The target is a 14-3-3 domain-containing protein from a bilaterian animal, and the sequence shown may be just one domain of it.

Target sequence: MSVDKEELVQRAKLAEQAERYDDMAAAMKSVTETGVELSNEERNLLSVAYKNVVGARRSSWRVISSIEQKTEGSERKQQMAKEYREKVEKELREICYDVLGLLDKFLIPKASNAESKVFYLKMKGDYYRYLAEVATGDNRNSKFPNIKLSCHLALAVVRLVVVMNNTPAHEPSCCGRTLAL

The binding site is mostly helical, with leucines and valines lying among charged and polar residues. The binder is a 72-residue miniprotein with three helices.

Starting binder: GLSPSEARERRLERLAIVAETAFRIFRDLFEAGELTHEAMVRRMREALARFRREDPQAAEIFKRILDDFEAQ

Structure prediction before any mutation:
């Protein structure tokens, strides 16, 4: 009836090897939605998958934003860059809300120890930070006017976690984390 | 005294409690339709007072979050 968790984890591992991170994230989202607390391996797979998925959009956003600024002298080209940036922003926000939903509904409530809870709370802060990076202007029409307040709280939490947790050696050295800095 | 591993675990426990409290206040105000910067600061100050009575080390951590949030 339901898809086996072990099969989903194997799909995620194959998708990682194939560098198909959208597939990897979809598989680990399904594992998370089973409601069973993730193992350390499964937690790492989930984190890596979404870091790559959102990282691609953050990277694209920066490139398009730079192009938009450099085309100030061409109204037509600047408008095209603006529209494409807005498309990438929408994708980025959808990814962030997807992750935040998993954290709030499954990951944080099911975390059985302090290390896991802190990991997921930092992750929550990181994805709010990514929303904040693209939130200028768009908050005017948001049905969720708390985005700015969410980002302020999340930044406060993330800054403190980084300071107090020091540099944990177990964190993966994936490209997404390096690019995020 | 605690071992380095035990001290880290205790620090992580306090950090988790403090961060969860801040996010819970936010969620509660949002769901009630009462979320504003002022309401958030007010509720966090109330929580800080409770932390000071129950766990002064957690209170110091929570105060850092509150100060950073309020300054923004």
């Amino acid at each position: 009836m339901s898809v086996d968790k072990e099969e989903l984890v194997q799909r995620a591992k194959l998708a990682e090897q194939a560098e198909r991170y959208d597939d990897m994230a979809a598989a680990m989202k399904s594992v998370t939605e089973t409601g069973v607390e993730l193992s350390n391996e499964e937690r790492n797979l989930l984190s890596v998958a979404y870091k790559n998925v959102v990282g691609a959009r953050r990277s694209s956003w920066r490139v398009i934003s730079s192009i938009e600024q450099k085309t100030e002298g061409s109204e037509r080209k600047q408008q095209m860059a603006k529209e494409y940036r807005e498309k990438v922003e929408k994708e980025l926000r959808e990814i962030c809300y997807d992750v935040l939903g998993l954290l709030d509904k499954f990951l944080i409530p099911k975390a059985s120890n302090a290390e896991s809870k802190v990991f997921y709370l930092k992750m929550k802060g990181d994805y709010y930070r990514y929303l904040a990076e693209v939130a200028t202007g768009d908050n005017r029409n948001s049905k969720f006017p708390n985005i700015k307040l969410s980002c302020h709280l999340a930044l406060a939490v993330v800054r403190l976690v980084v300071v107090m947790n020091n540099t944990p050696a177990h964190e993966p050295s994936c490209c997404g984390r390096t690019l995020a800095l | 005294g605690l071992s380095p591993s035990e001290a880290r675990e205790r620090r992580l426990e306090r950090l988790a409690i403090v961060a969860e409290t801040a996010f819970r206040i936010f969620r509660d105000l949002f769901e009630a339709g009462e979320l504003t910067h002022e309401a958030m600061v007010r509720r966090m100050r109330e929580a800080l007072a409770r932390f000071r009575r129950e766990d002064p080390q957690a209170a110091e951590i929570f105060k850092r979050i509150l100060d950073d949030f309020e300054a923004q």

Binder helix 1 runs along target residues including K117, L121, L153 and V157. Helix 2 touches the target's L149 and L153, and helix 3 meets the stretch from L149 to M164. Every residue numbered above 100 belongs to the target, and the others named here belong to the binder.

All structures and outcomes are computed predictions, and none has been tested experimentally. Each variant is compared with the parent sequence, meaning the best design up to that point.

## Variant 1

Problem: What follows from mutating F to G at position 26 and F to E at position 30?

Solution: Predicted affinity increases, and both mutations are carried forward. On helix 1, F26 lay against target N146, L149, S150 and L153, and F30 against F144 and N146. G26 makes no lasting contact and E30 only grazes N146 and S150, while binder F23 shifts from L153 to A154. The lost packing does not explain the gain, although two large rings may have been an awkward fit here.

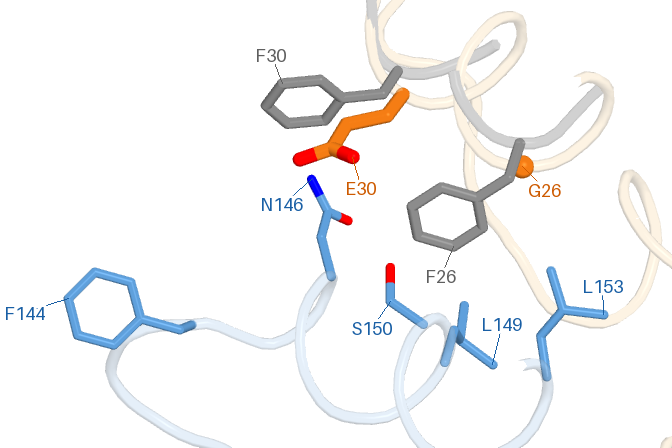
F to G at position 26 and F to E at position 30, with old side chains gray, new ones orange, and target F144, N146, L149, S150 and L153 blue. In every panel, a dashed line is a polar contact in that particular model; the text counts only contacts that most of the models share.

## Variant 2

Problem: How does the binder fare with L to H at position 15 and A to S at position 19?

Solution: It is expected to be a weaker binder, so the parent sequence stays. H15 keeps target L160 and M164 but loses V118 and V161, and S19 only brushes L121, where alanine had packed. Binder L12 and I61 each lose a contact too. Polar groups probably suit this hydrophobic patch poorly.

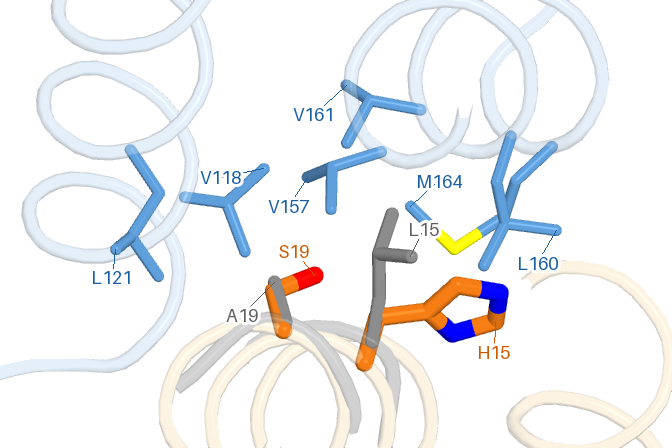
L to H at position 15 and A to S at position 19, with target V118, L121, L160 and M164.

## Variant 3

Problem: What is the effect of A to L at position 16 with R to D at position 64?

Solution: The modelled interface deteriorates sharply, and neither mutation is kept. In the parent sequence, A16 rests on target K117 and R64 on L160. The variant cannot be placed reliably, so crowding by leucine and loss of arginine's long side chain are only possible explanations.

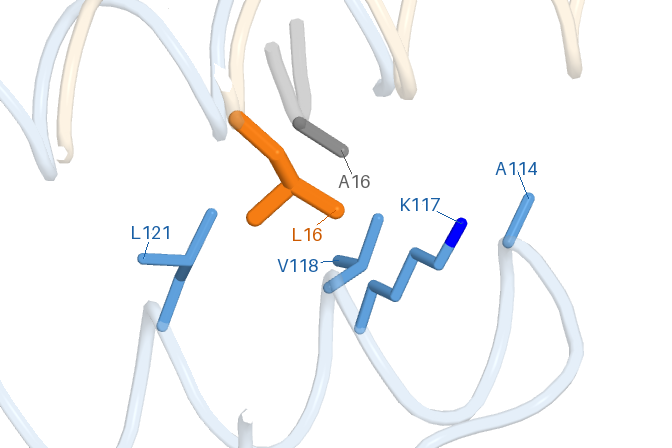
A to L at position 16, with target A114, K117, V118 and L121.

## Variant 4

Problem: What happens with E to I at position 30 and A to Y at position 59?

Solution: Predicted affinity decreases greatly, and the parent sequence stands. E30 only skimmed target N146 and S150, and A59 on helix 3 had no regular partner. No dependable binding arrangement emerges for the variant, so contacts cannot explain the drop.

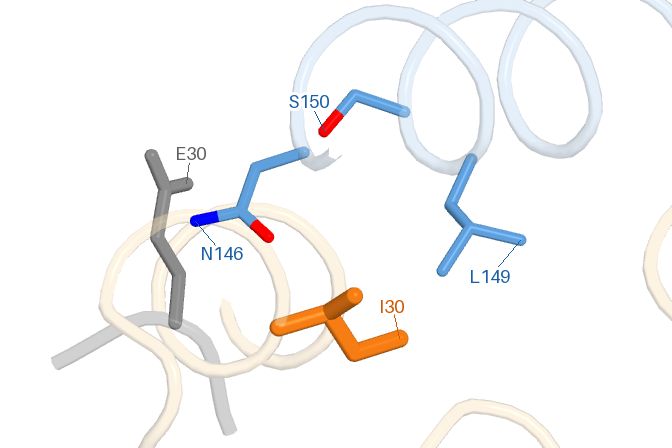
E to I at position 30, overlaid on the parent sequence's pose, with target N146, L149 and S150.

## Variant 5

Problem: How does A to L at position 19 affect the complex?

Solution: The mutation is predicted to stabilize it and joins the parent sequence. Alanine reached only target L121, whereas leucine spans L121 and V157. Binder F23 regains L153, though L15 loses V161. The larger nonpolar side chain probably fills space between the target's hydrophobic residues and shields them from water.

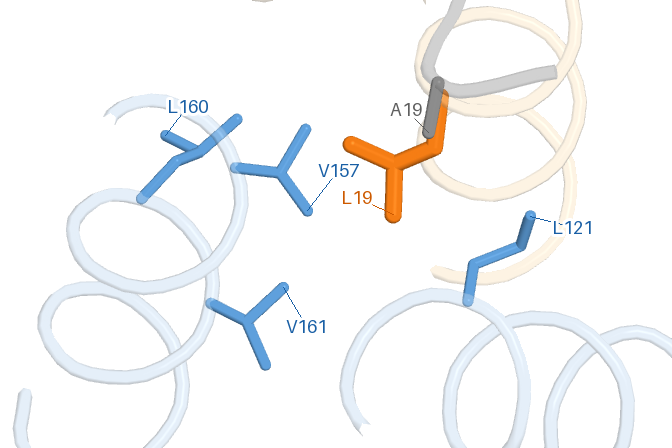
A to L at position 19, with target L121, V157, L160 and V161.

## Variant 6

Problem: What comes of M to L at position 40 and I to V at position 65?

Solution: Predicted affinity is essentially unchanged, and the pair is not adopted. Position 40 still meets target L153, and position 65 still meets L160. Binder M44 gains a contact with L153 as F23 loses one. These similar hydrophobic residues appear to do the same job as the originals.

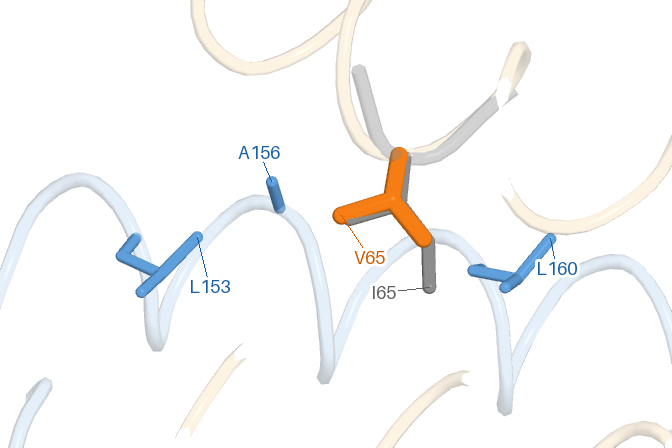
I to V at position 65, with target L153, A156 and L160.

## Variant 7

Problem: What does G to H at position 26 do?

Solution: The modelled interface is about as good as before, so glycine stays. Histidine adds a hydrogen bond to target S150 and lies against S150 and L153, where glycine had no stable contact. Binder F69 also picks up L149. The cost of stripping water from a polar ring may offset these additions.

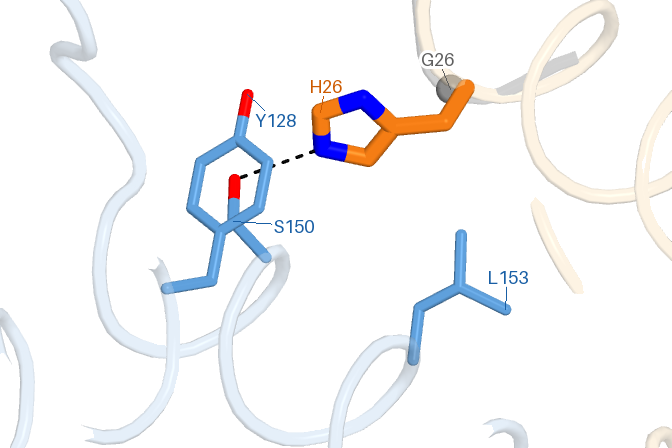
G to H at position 26, with target Y128, S150 and L153.

## Variant 8

Problem: How does E to L at position 20 compare with the parent sequence?

Solution: The variant is expected to bind about equally well and is set aside. Leucine preserves glutamate's packing against target K117 and L121 but cannot form its salt bridge with K117. Either that bridge contributes little or nonpolar contact makes up for it.

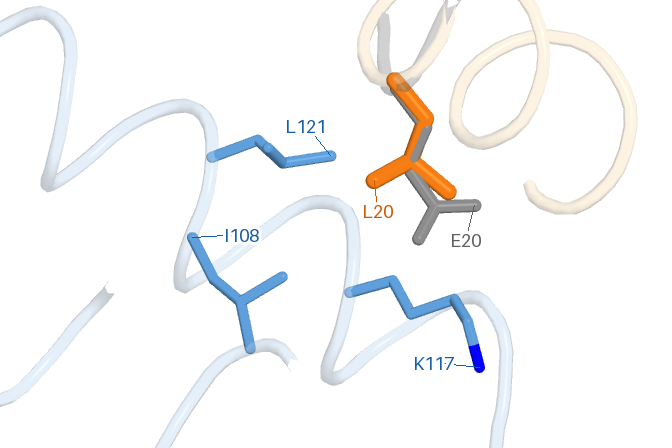
E to L at position 20, with target I108, K117 and L121.

## Variant 9

Problem: What results from D to E at position 68?

Solution: Predicted affinity holds steady, and D68 remains. Both acids touch target A156 and form a salt bridge with R159, so this spot on helix 3 seems to accommodate either length.

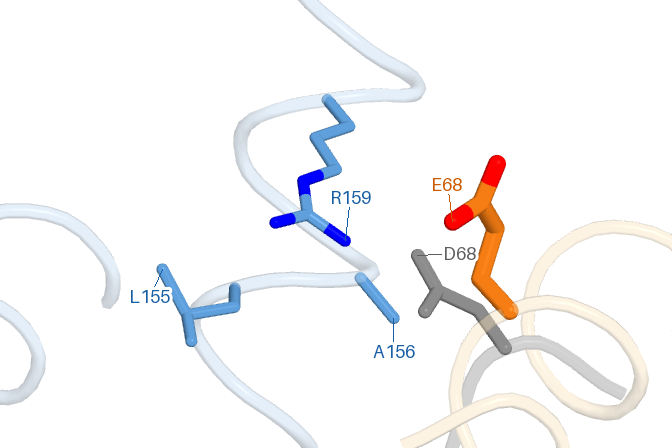
D to E at position 68, with target L155, A156 and R159.

## Variant 10

Problem: How does the complex respond to E to R at position 9?

Solution: Its predicted stability hardly moves, and the parent sequence is retained. E9 only grazed target A114, and R9 finds no consistent partner. The position is probably too peripheral for charge reversal to matter.

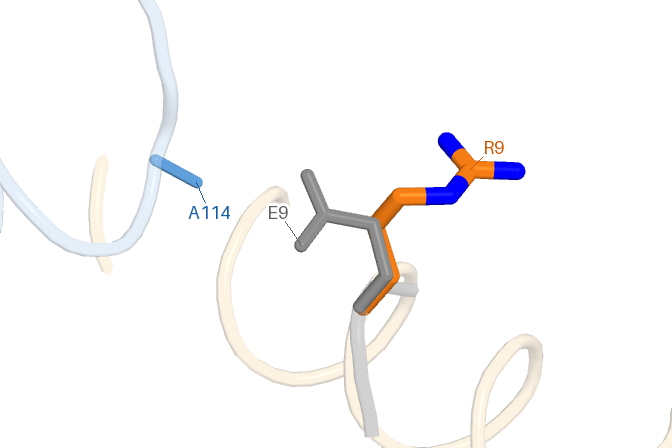
E to R at position 9, with target A114.

## Variant 11

Problem: What follows from E to Q at position 30 and H to R at position 37?

Solution: The modelled interface neither improves nor deteriorates appreciably, and neither mutation is kept. E30, which in the current parent sequence hydrogen-bonds to target N146, gives way to a glutamine that just brushes S150. R37 meets L149 more fully than histidine did, while binder F23 loses L153. The gains and losses may cancel.

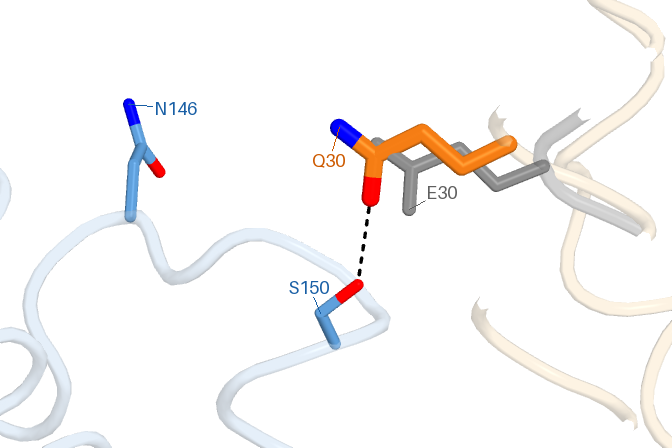
E to Q at position 30, with target N146 and S150.

## Variant 12

Problem: How does the binder fare with F to M at position 23 and R to W at position 64?

Solution: It is expected to be a much weaker binder, so the parent sequence stays. F23 touched target L121, K124, L153, A154 and V157, but methionine keeps only L153 and V157. W64 retains L160 and adds R159, while binder Q72 loses its hydrogen bond to the H152 backbone. Removing the broadly packed ring is a plausible cause, though tryptophan may contribute.

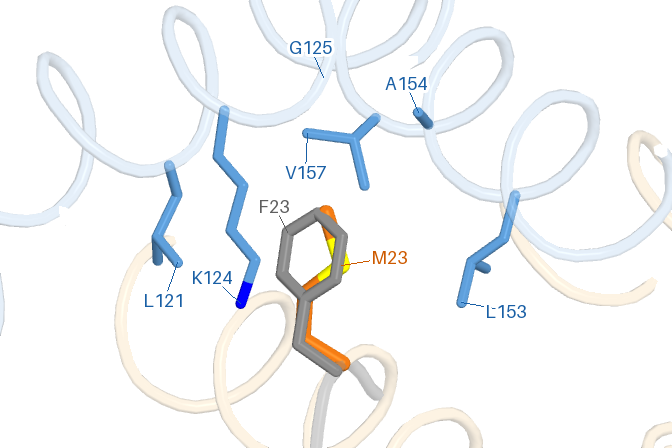
F to M at position 23, with target L121, K124, L153, A154 and V157.

## Variant 13

Problem: What is the effect of R to D at position 27 with E to F at position 30?

Solution: The modelled interface improves, and both mutations enter the parent sequence. R27 had no lasting contact, whereas D27 forms a salt bridge with target K124. F30 rests on N146 without glutamate's hydrogen bond, and binder L15 loses M164. Replacing a positive charge with a negative one near a lysine makes chemical sense, but neither mutation is tested alone.

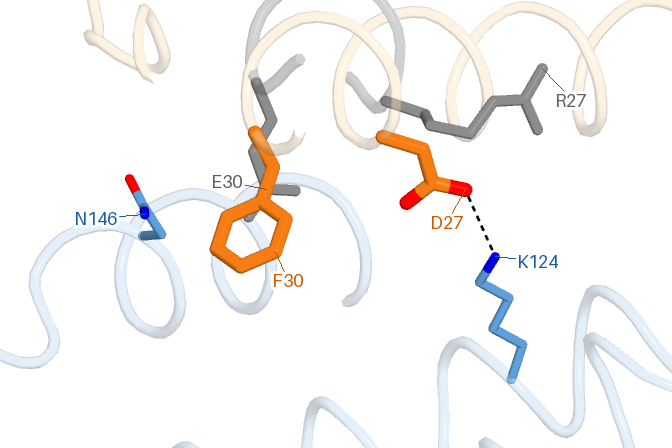
R to D at position 27 and E to F at position 30, with target K124 and N146.

## Variant 14

Problem: What happens with R to K at position 11 and A to T at position 16?

Solution: The pair is predicted to destabilize the complex severely and is dropped. R11 formed a salt bridge with target E171 in this parent sequence, whereas K11 lies against M164. T16 keeps alanine's contacts with A114 and K117, but binder E20 stops packing against K117. The lost bridge, crowding by branched threonine, or both could be responsible.

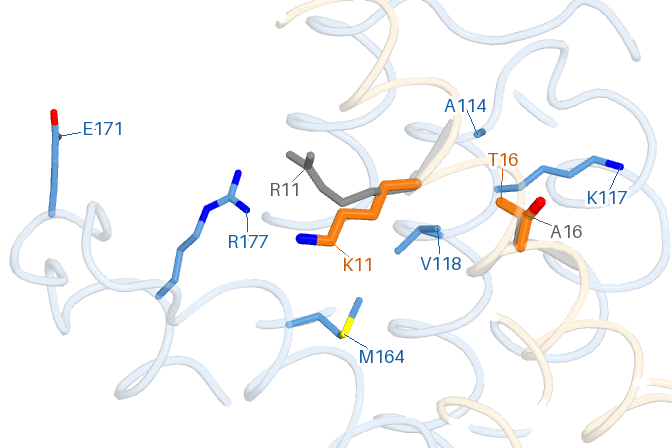
R to K at position 11 and A to T at position 16, with target A114, K117, M164 and E171.

## Variant 15

Problem: What comes of L to P at position 12 and A to S at position 16?

Solution: Predicted affinity decreases, leaving the parent sequence in place. Position 12 trades target E115 for A114, and S16 touches A114 and K117 just as alanine did. These contacts explain little. Proline lacks the backbone hydrogen that helices use for bonding, and serine favors helices less than alanine, so helix 1 itself may suffer.

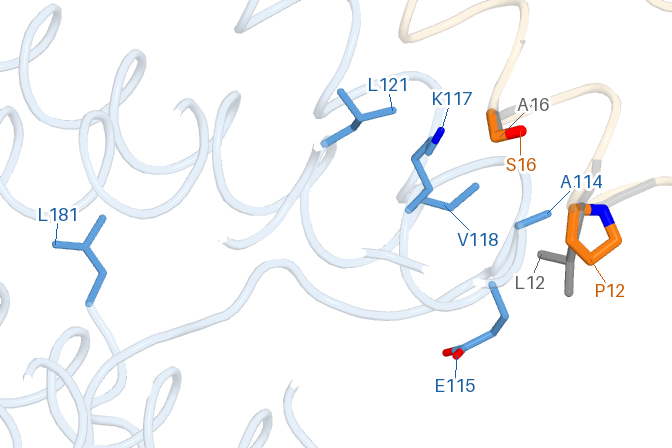
L to P at position 12 and A to S at position 16, with target A114, E115 and K117.

## Variant 16

Problem: How do L to M at position 12 and I to E at position 65 affect the complex?

Solution: The modelled interface deteriorates greatly, and both are discarded. M12 keeps target E115 and adds A114 and V118. Position 65 leaves L160 for a salt bridge with R159, and binder D68 loses A156, although L15 gains M164 and V18 gains L160. Putting a charge in place of hydrophobic packing may cost more than all the new contacts return.

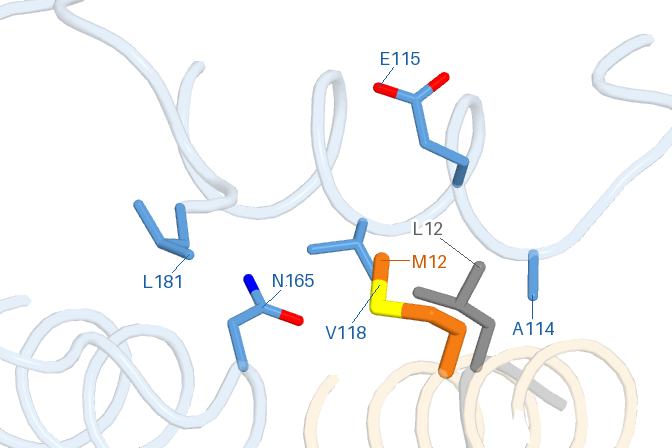
L to M at position 12, with target A114, E115 and V118.

## Variant 17

Problem: What results from G to H at position 26 with F to L at position 30?

Solution: The variant is expected to be a stronger binder and becomes the parent sequence. Unlike glycine, H26 hydrogen-bonds to target S150 and nestles against Y128, S150 and L153. L30 gives up phenylalanine's contact with N146 and only skims Y128. Binder L15 regains M164, and Q72 adds L155. Histidine alone made no clear difference in variant 7, so the benefit may come from L30 or from histidine's new surroundings, which include D27.

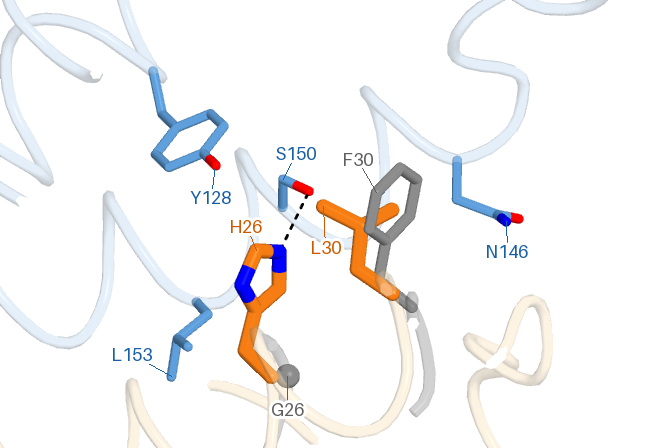
G to H at position 26 and F to L at position 30, with target Y128, N146, S150 and L153.

## Variant 18

Problem: What do F to Q at position 23 and F to V at position 69 do?

Solution: Predicted affinity decreases steeply, and the parent sequence stands. Q23 keeps target L121 and K124 but loses L153 and V157, while V69 keeps L153 but loses H152. Binder E20 and R64 also lose packing, L19 and M40 gain some, and Q72's hydrogen bond moves from the backbone of H152 to its side chain. The smaller residues probably cannot cover the surface that the two rings did.

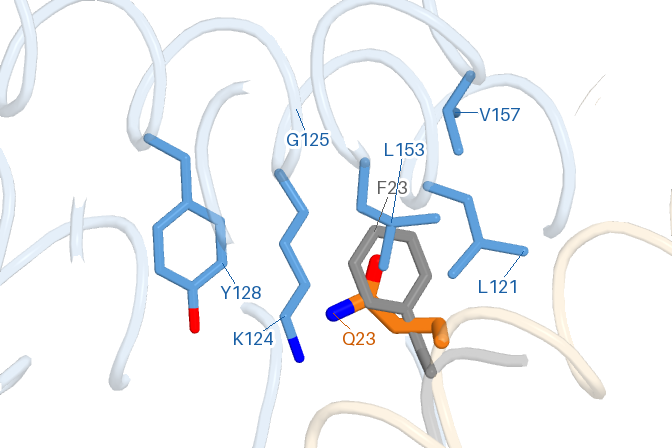
F to Q at position 23, with target L121, K124, L153 and V157.

## What the predictions favor

The best design is variant 17, which is expected to be a far stronger binder than the start. Its net mutations are A to L at position 19, F to H at position 26, R to D at position 27 and F to L at position 30.

Final binder: GLSPSEARERRLERLAIVLETAFRIHDDLLEAGELTHEAMVRRMREALARFRREDPQAAEIFKRILDDFEAQ

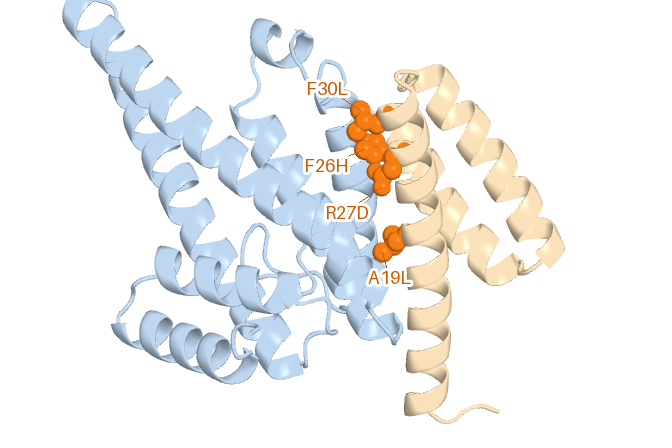
The whole final complex, with the target pale blue, the binder pale orange and side chains that differ from the start as orange spheres.

The predictions favor a hydrophobic face on binder helix 1, with L15, L19 and F23 covering target V118, L121, L153, V157, L160 and M164. Leucine at position 19 is the only gain traced to a single mutation. An aromatic ring at position 23 and a small alanine at position 16 also appear preferred, although their replacements always come with a second mutation.

Farther along that helix, the favored combination is histidine at position 26 facing target S150, an acid at position 27 facing K124 (despite the like charge of nearby D104), and leucine at position 30. On helix 3, nonpolar residues at positions 61 and 65 cover target L160, either acid at position 68 pairs with R159, and F69 and Q72 meet H152. Positions 9, 20, 37 and 40 tolerate the replacements tried.

With the caution that paired mutations share responsibility, the predictions argue against polar residues at positions 15, 19 and 23, a charge at position 65, proline at position 12 and extra bulk at position 16. They also favor leaving R11, R64 and F69 in place.